# Antibody Mutations at the Interface with Chloroplast Ribosomal Protein 3

The target was the chloroplastic 30S ribosomal protein 3 from Chattonellaceae, possibly a single domain of it.

Target sequence: MSKFYFKVVWLKYCIGISVDKKLKNSYRVPITSFYFWPRVDGWKLLKHELELKPWLSERERVTILNGYTRIISIWKDCLEQVDYFDINSFEKDLNFTLVAID

Starting antibody Fv, with heavy (H:) and light (L:) chains each numbered sequentially: VH: QVQLVQSGGEVKKPGASVKVSCKASGYTFTSYRLSWVRQAPGQGLEWMGWISPYSGKTNYEQKFQGRVTMTTDTSTGTAYMELRSLTSDDTAVYYCARNGFSFRSGSSTYGMDVWGQGTTVTVSS VL: DIQLTQSPDSLAVSLGERATINCKSSQSSLEGPGVYGVLAWYQQKPGQPPKLLIYWVSTRASGVPDRFSGSGSGTDFTLTISSLQAEDVAVYYCQQIFEKPYTFGGGTKVDIK

Structure prediction before any mutation:
Amino acid sequence: MSKFYFKVVWLKYCIGISVDKKLKNSYRVPITSFYFWPRVDGWKLLKHELELKPWLSERERVTILNGYTRIISIWKDCLEQVDYFDINSFEKDLNFTLVAID
Amino acid sequence: QVQLVQSGGEVKKPGASVKVSCKASGYTFTSYRLSWVRQAPGQGLEWMGWISPYSGKTNYEQKFQGRVTMTTDTSTGTAYMELRSLTSDDTAVYYCARNGFSFRSGSSTYGMDVWGQGTTVTVSS
Amino acid sequence: DIQLTQSPDSLAVSLGERATINCKSSQSSLEGPGVYGVLAWYQQKPGQPPKLLIYWVSTRASGVPDRFSGSGSGTDFTLTISSLQAEDVAVYYCQQIFEKPYTFGGGTKVDIK
């Protein structure tokens, strides 16, 4: 089970992501701010924040950043489709929860 | 068994058109986008575009815009790619490939997971 | 357009030894390098279509042996074959599926030394 979980703000013109660390007994605590894409480079900003956390390993930083990229990519694919779909089917594969959608 | 079977090879003269077919079986045809990819002799792979059989929406790589038309026939589960105004530079093997990522089926495979056998198109005077 | 540069162009590795293939993406002009974690690897044997090995940088496709692994982030990505087998002789391609056109790398030929 991943130590890290994403909270996602899913808007038609941008996507925002913040990271929680999963603690023992399924408690989660936020460890980052929300970072938005594409109007600003939220990936680069997240990377800078993660580098300021000496308790994160390089492997953990890569895991988080690749997870952000995967979620952005799904969001971009969704913009090309006009039909209803159930995004929650990917929740387990990508370790995320929608906290807002417009 | 998930499978893509393409039409046979063709020899064309410059200025002609070619239409390659790709018959899908073993999965819900309308749930997955299909890409077309070509490979010139001794060269690497070149993405040409994709089509959604569900909506008919297409997205073409810029160099093919205006020369390519991708279509589907959902009643037969068949995709088509037509390339017009052929030149010798269009000599290649043309592949159809399923985009494995699908909101409709819930598949998370973010790559081209099923490929046709390829169709050789030779353009010569 | 995002360009993918593979290195080396060809590689000869003894049976049972490790093969390492690199793929480096160009940066789109204004976007920064960190969003290219959506990368796939394909194996192509002579006369055959490509076969998907890895997607999302490091996830093995169904039926792909454990000796294949992918890694990387930002602009630098690696495919590793931990113990080369005879059936692994092929050309390997990376592909980015983040920004259209979905470009491929130029390929790396892997042979037995």

Structures and outcomes alike were computed, with every effect drawn from a comparison of predicted interfaces rather than from measurement.

## Along the helix from Thr69 to Asp77

The first step, L:W56R in CDR-L2, ranked far lower than the starting design. L:Trp56 had rested against target Arg70, Ile74 and Leu94, with a backbone hydrogen bond to Arg70. The mutant could not be placed reliably, so its contacts were unknown. A positive charge probably made a poor substitute for a broad ring beside another arginine and two hydrophobic residues.

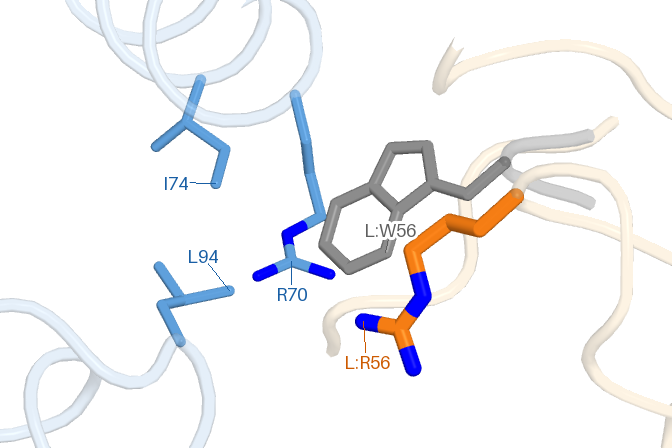
L:W56R near target Arg70, Ile74 and Leu94, with the old side chain in gray, the new one in orange and target residues in blue. Here and below, any dashes link polar atoms that lie close in one sampled model; the discussion ignores those that don't recur across predictions.

H:Y110F, in CDR-H3, was predicted to impair binding. The tyrosine had lain against target Ser73 and Asp77, hydrogen bonding to the backbone of the former and to the latter. Phenylalanine kept only the packing against Ser73. Since the two side chains differ by just a hydroxyl, that polar group appeared to matter.

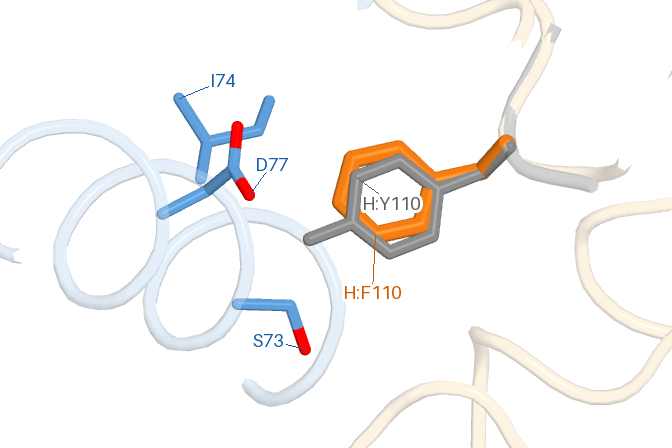
H:Y110F with target Ser73, Ile74 and Asp77.

H:G111A + L:V35P ranked about level with the incumbent, still the starting design, and was not kept. Neither glycine nor alanine at H:111 contacted the target consistently. In CDR-L1, proline gave up the valine's packing against target Trp43, and elsewhere H:Arg104 lost its salt bridge to target Asp83. Those contacts seemed dispensable.

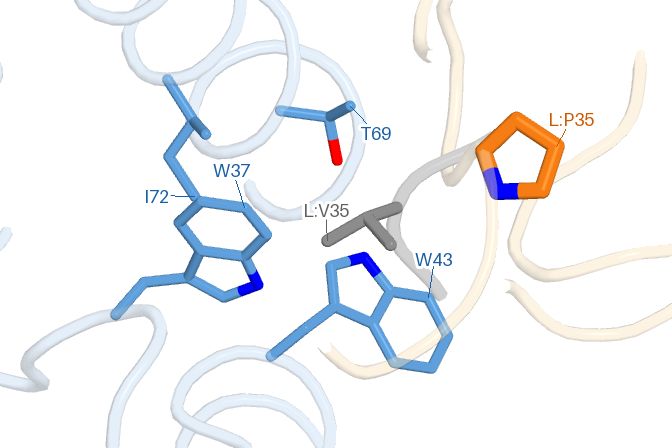
L:V35P with target Trp37, Trp43, Thr69 and Ile72.

Predicted binding was weaker with H:S107P + H:Y110D. Position H:107 merely grazed the target, at Phe90 as serine and Asp93 as proline. Aspartate at H:110 lost all the tyrosine's contacts, while H:Phe103 came away from target Ile74 and Phe90. A short acid was plausibly ill suited to facing target Asp77, although the proline could also have disturbed the loop.

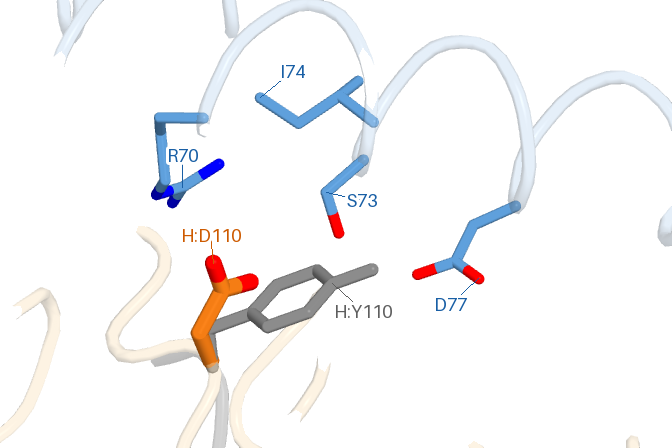
H:Y110D with target Arg70, Ser73, Ile74 and Asp77.

The charge reversal L:E99K, in CDR-L3, left predicted binding essentially unchanged, and the incumbent stayed. Both side chains only brushed target Lys76, suggesting that charge counted for little at such a glancing contact.

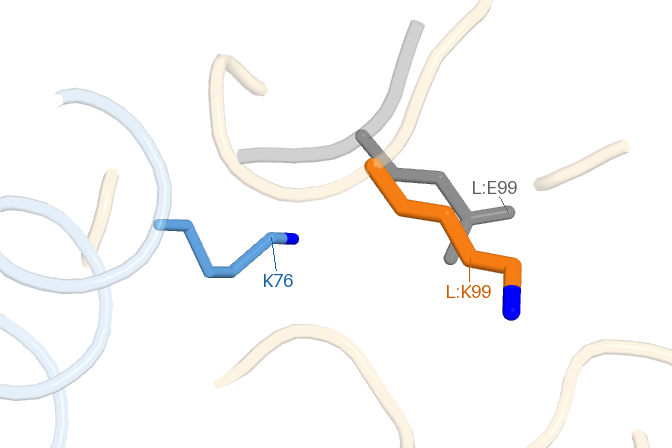
L:E99K beside target Lys76.

## Around Asp93 and Glu80

H:S108R, in CDR-H3, was predicted to boost binding and became the incumbent. Serine had packed against target Phe90 and hydrogen bonded to Asp93. Arginine packed against both, formed a salt bridge with Asp93 and reached the backbone of target Ser89 with a hydrogen bond. Its long stem and charged tip apparently suited a patch where an aromatic ring sat beside an acid.

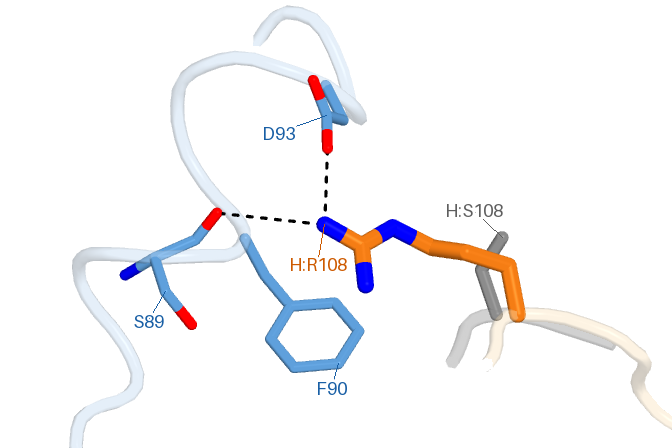
H:S108R with target Ser89, Phe90 and Asp93.

The next step, L:K100Y in CDR-L3, ranked lower than this new incumbent. Lysine had formed a salt bridge with target Glu80, whereas tyrosine offered a hydrogen bond and packing. Staying in contact was seemingly not enough to make up for the lost charge pairing.

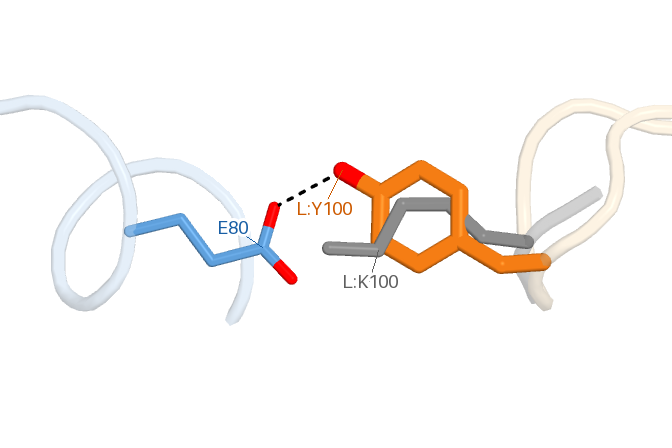
L:K100Y beside target Glu80.

## The loop around Tyr84 and its neighbors

The design carrying H:Y32H + H:S55G was expected to be a stronger binder and took over as incumbent, retaining H:Arg108. Neither position, in CDR-H1 and CDR-H2 respectively, made lasting contact with the target before or after. Nearby, however, H:Thr30 gained packing and a hydrogen bond with target Tyr84, and H:Arg33 bonded to the backbone of target Asp77, while H:Phe103 left Ile74 and Phe90. The benefit may have come indirectly through loop shape, and neither mutation could be credited alone.

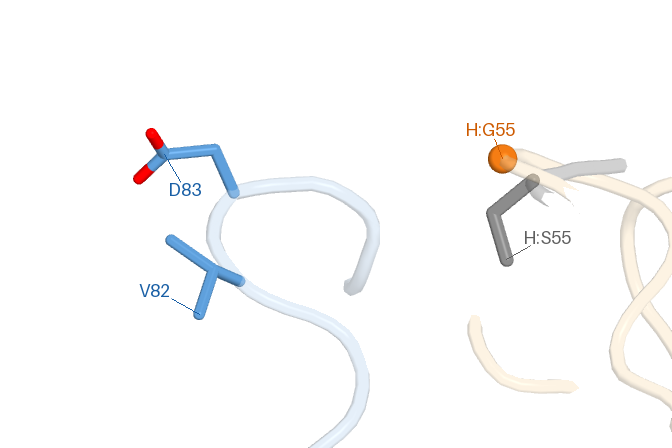
H:S55G with target Val82 and Asp83.

Adding H:S31Q in CDR-H1 made no appreciable difference to the ranking, so it was dropped. Glutamine packed against target Tyr84, which serine had only skimmed, and H:Arg104 gained hydrogen bonds to Tyr84 and Ser89 of the target. The extra contacts did not translate into stronger predicted binding.

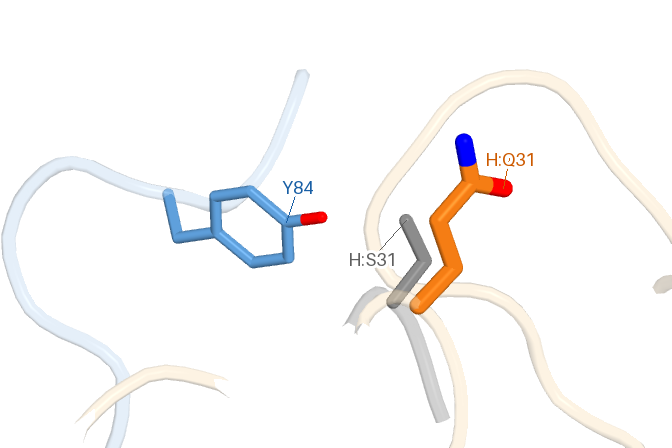
H:S31Q beside target Tyr84.

L:V35P + L:K100Y was predicted to diminish binding. By now L:35 was clear of the target as either residue, while tyrosine at L:100 again traded the Glu80 salt bridge for a hydrogen bond and packing. The recently gained H:Thr30 and H:Arg33 contacts also vanished. Given its earlier result alone, L:K100Y was the likelier cause.

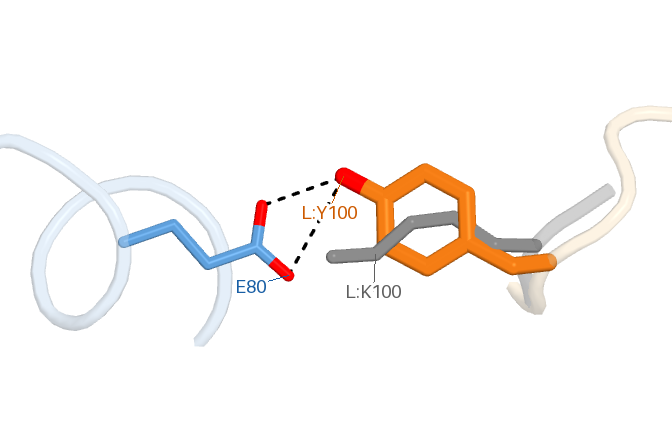
L:K100Y with target Glu80.

H:S31G + L:Y102E also ranked below the incumbent. H:Ser31 had lightly touched target Tyr84, as had L:Tyr102 in CDR-L3 with target Asp77, and neither replacement held a contact. The same H:Thr30 and H:Arg33 interactions disappeared. Glutamate near Asp77 might have been repelled, but such faint original contacts left the explanation uncertain.

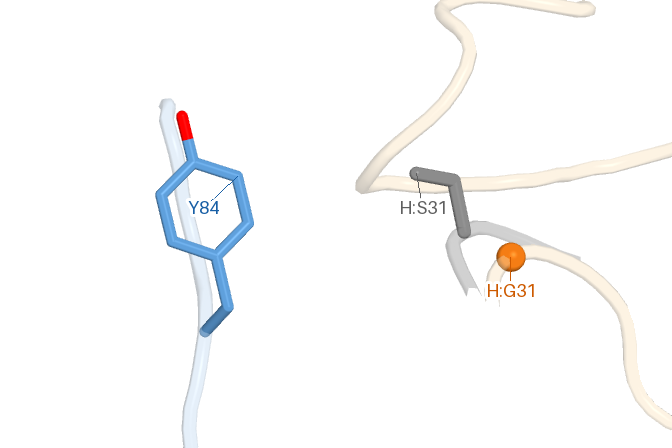
H:S31G near target Tyr84.

## The CDR3 loops and the CDR-L1 edge

Predicted binding was far weaker for H:F103N + L:F98S. H:Phe103 had nestled among target Asp77, Cys78, Gln81 and Phe85, sharing a backbone hydrogen bond with Asp86. Asparagine instead bonded to the Tyr84 backbone and packed against Phe85 and Phe90. L:Phe98 had covered target Trp37, Thr69, Ile72 and Lys76, but serine preserved only a backbone hydrogen bond to Lys76. Removing two large nonpolar surfaces probably caused the drop, in unknown proportions.

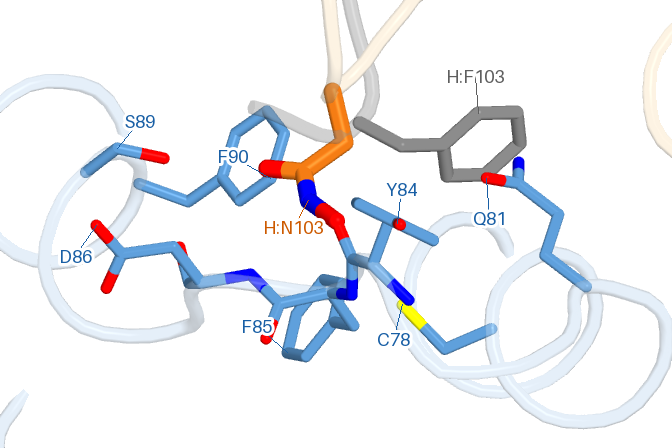
H:F103N with target Cys78, Gln81, Tyr84, Phe85, Asp86, Ser89 and Phe90.

On its own, L:V35P ranked on a par with the incumbent and was not adopted. Neither residue engaged the target, which supported L:K100Y as the source of their joint decline. Here too the H:Thr30 contacts and the H:Arg33 bond to the Asp77 backbone were lost, while H:Phe103 regained target Ile74 and Phe90. Losing those H:Thr30 and H:Arg33 contacts therefore did not necessarily lower a design's rank.

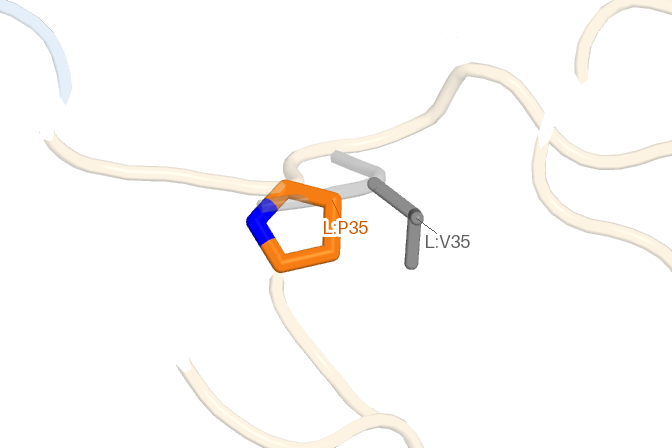
L:V35P, with no target residue close enough to be drawn.

The reversion H:R108S was expected to give a weaker binder. Serine managed a hydrogen bond to target Asp93 but lacked arginine's salt bridge, its bond to Ser89 and its packing against Phe90 and Asp93. Arginine had thus been favored both with and without the mutations at H:32 and H:55.

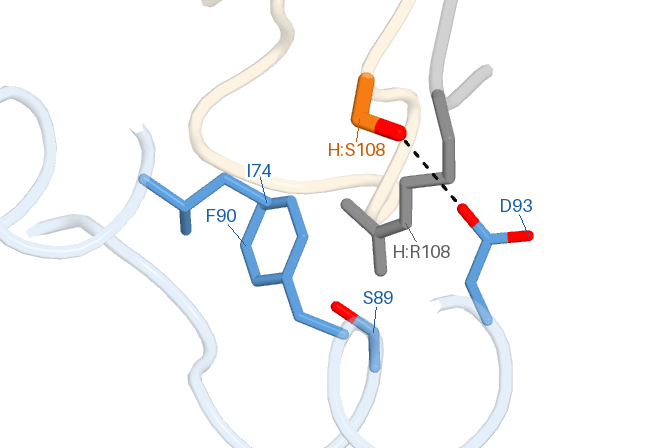
H:R108S with target Ile74, Ser89, Phe90 and Asp93.

H:F103N + H:R104N ranked far below the incumbent. Asparagine at H:103 engaged only target Gln81, abandoning the other packing partners and the Asp86 backbone bond. H:Arg104 had lain against target Tyr84 and Phe85, whereas its replacement scarcely reached Tyr84. Two short polar side chains probably left this surface poorly covered.

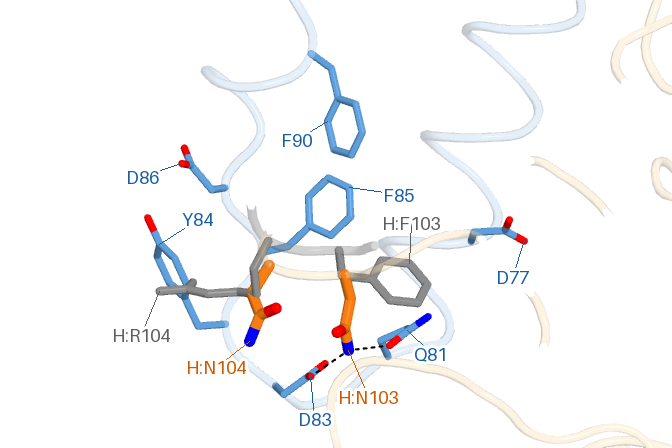
H:F103N + H:R104N with target Asp77, Gln81, Asp83, Tyr84, Phe85, Asp86 and Phe90.

H:F101L + H:F103S was predicted to impair binding. Leucine at H:101 kept target Ile74 and Phe90 but no longer reached Leu94. Serine at H:103 packed only against target Phe85, though it retained the Asp86 backbone bond. That bond might help explain why the decline was smaller than with asparagine, but the accompanying mutations differed too.

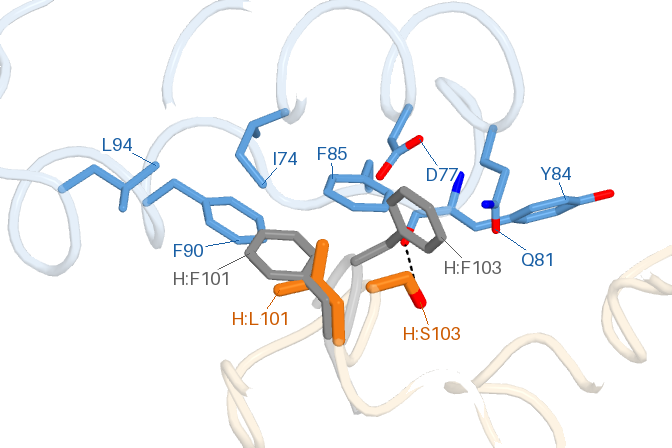
H:F101L + H:F103S with target Ile74, Asp77, Gln81, Tyr84, Phe85, Phe90 and Leu94.

## The whole interface

The best design carried H:Y32H + H:S55G + H:S108R. It ranked far higher than the start, and its interface was predicted with confidence.

Final sequence: VH: QVQLVQSGGEVKKPGASVKVSCKASGYTFTSHRLSWVRQAPGQGLEWMGWISPYGGKTNYEQKFQGRVTMTTDTSTGTAYMELRSLTSDDTAVYYCARNGFSFRSGSRTYGMDVWGQGTTVTVSS VL: DIQLTQSPDSLAVSLGERATINCKSSQSSLEGPGVYGVLAWYQQKPGQPPKLLIYWVSTRASGVPDRFSGSGSGTDFTLTISSLQAEDVAVYYCQQIFEKPYTFGGGTKVDIK

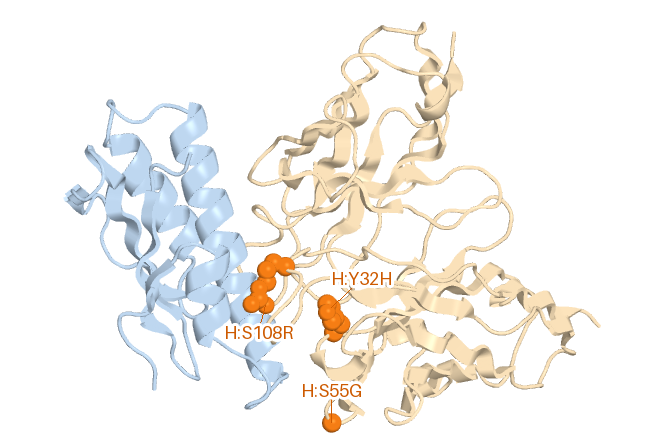
The final complex, with the target in pale blue, the binder in pale orange and side chains differing from the start as orange spheres.

The predictions favored aromatic side chains over the target's nonpolar patches. L:Trp56 against target Arg70 and Leu94 had the most direct support. H:Phe103 beside Cys78 and Phe85, H:Phe101 over Ile74, Phe90 and Leu94, and L:Phe98 over Trp37 and Ile72 also looked important, though they were only changed in pairs.

At the target's acids, the predictions favored arginine at H:108 for Asp93, lysine at L:100 for Glu80, and tyrosine at H:110, with its hydroxyl, for Asp77. Histidine at H:32 and glycine at H:55 were favored together despite making no steady contact, while L:35 and L:99 tolerated the substitutions tried.

The changes to avoid, by these predictions, were arginine at L:56, small polar replacements for the interface phenylalanines, neutral residues in place of the H:108 and L:100 salt bridges and, more tentatively, new acids near target Asp77.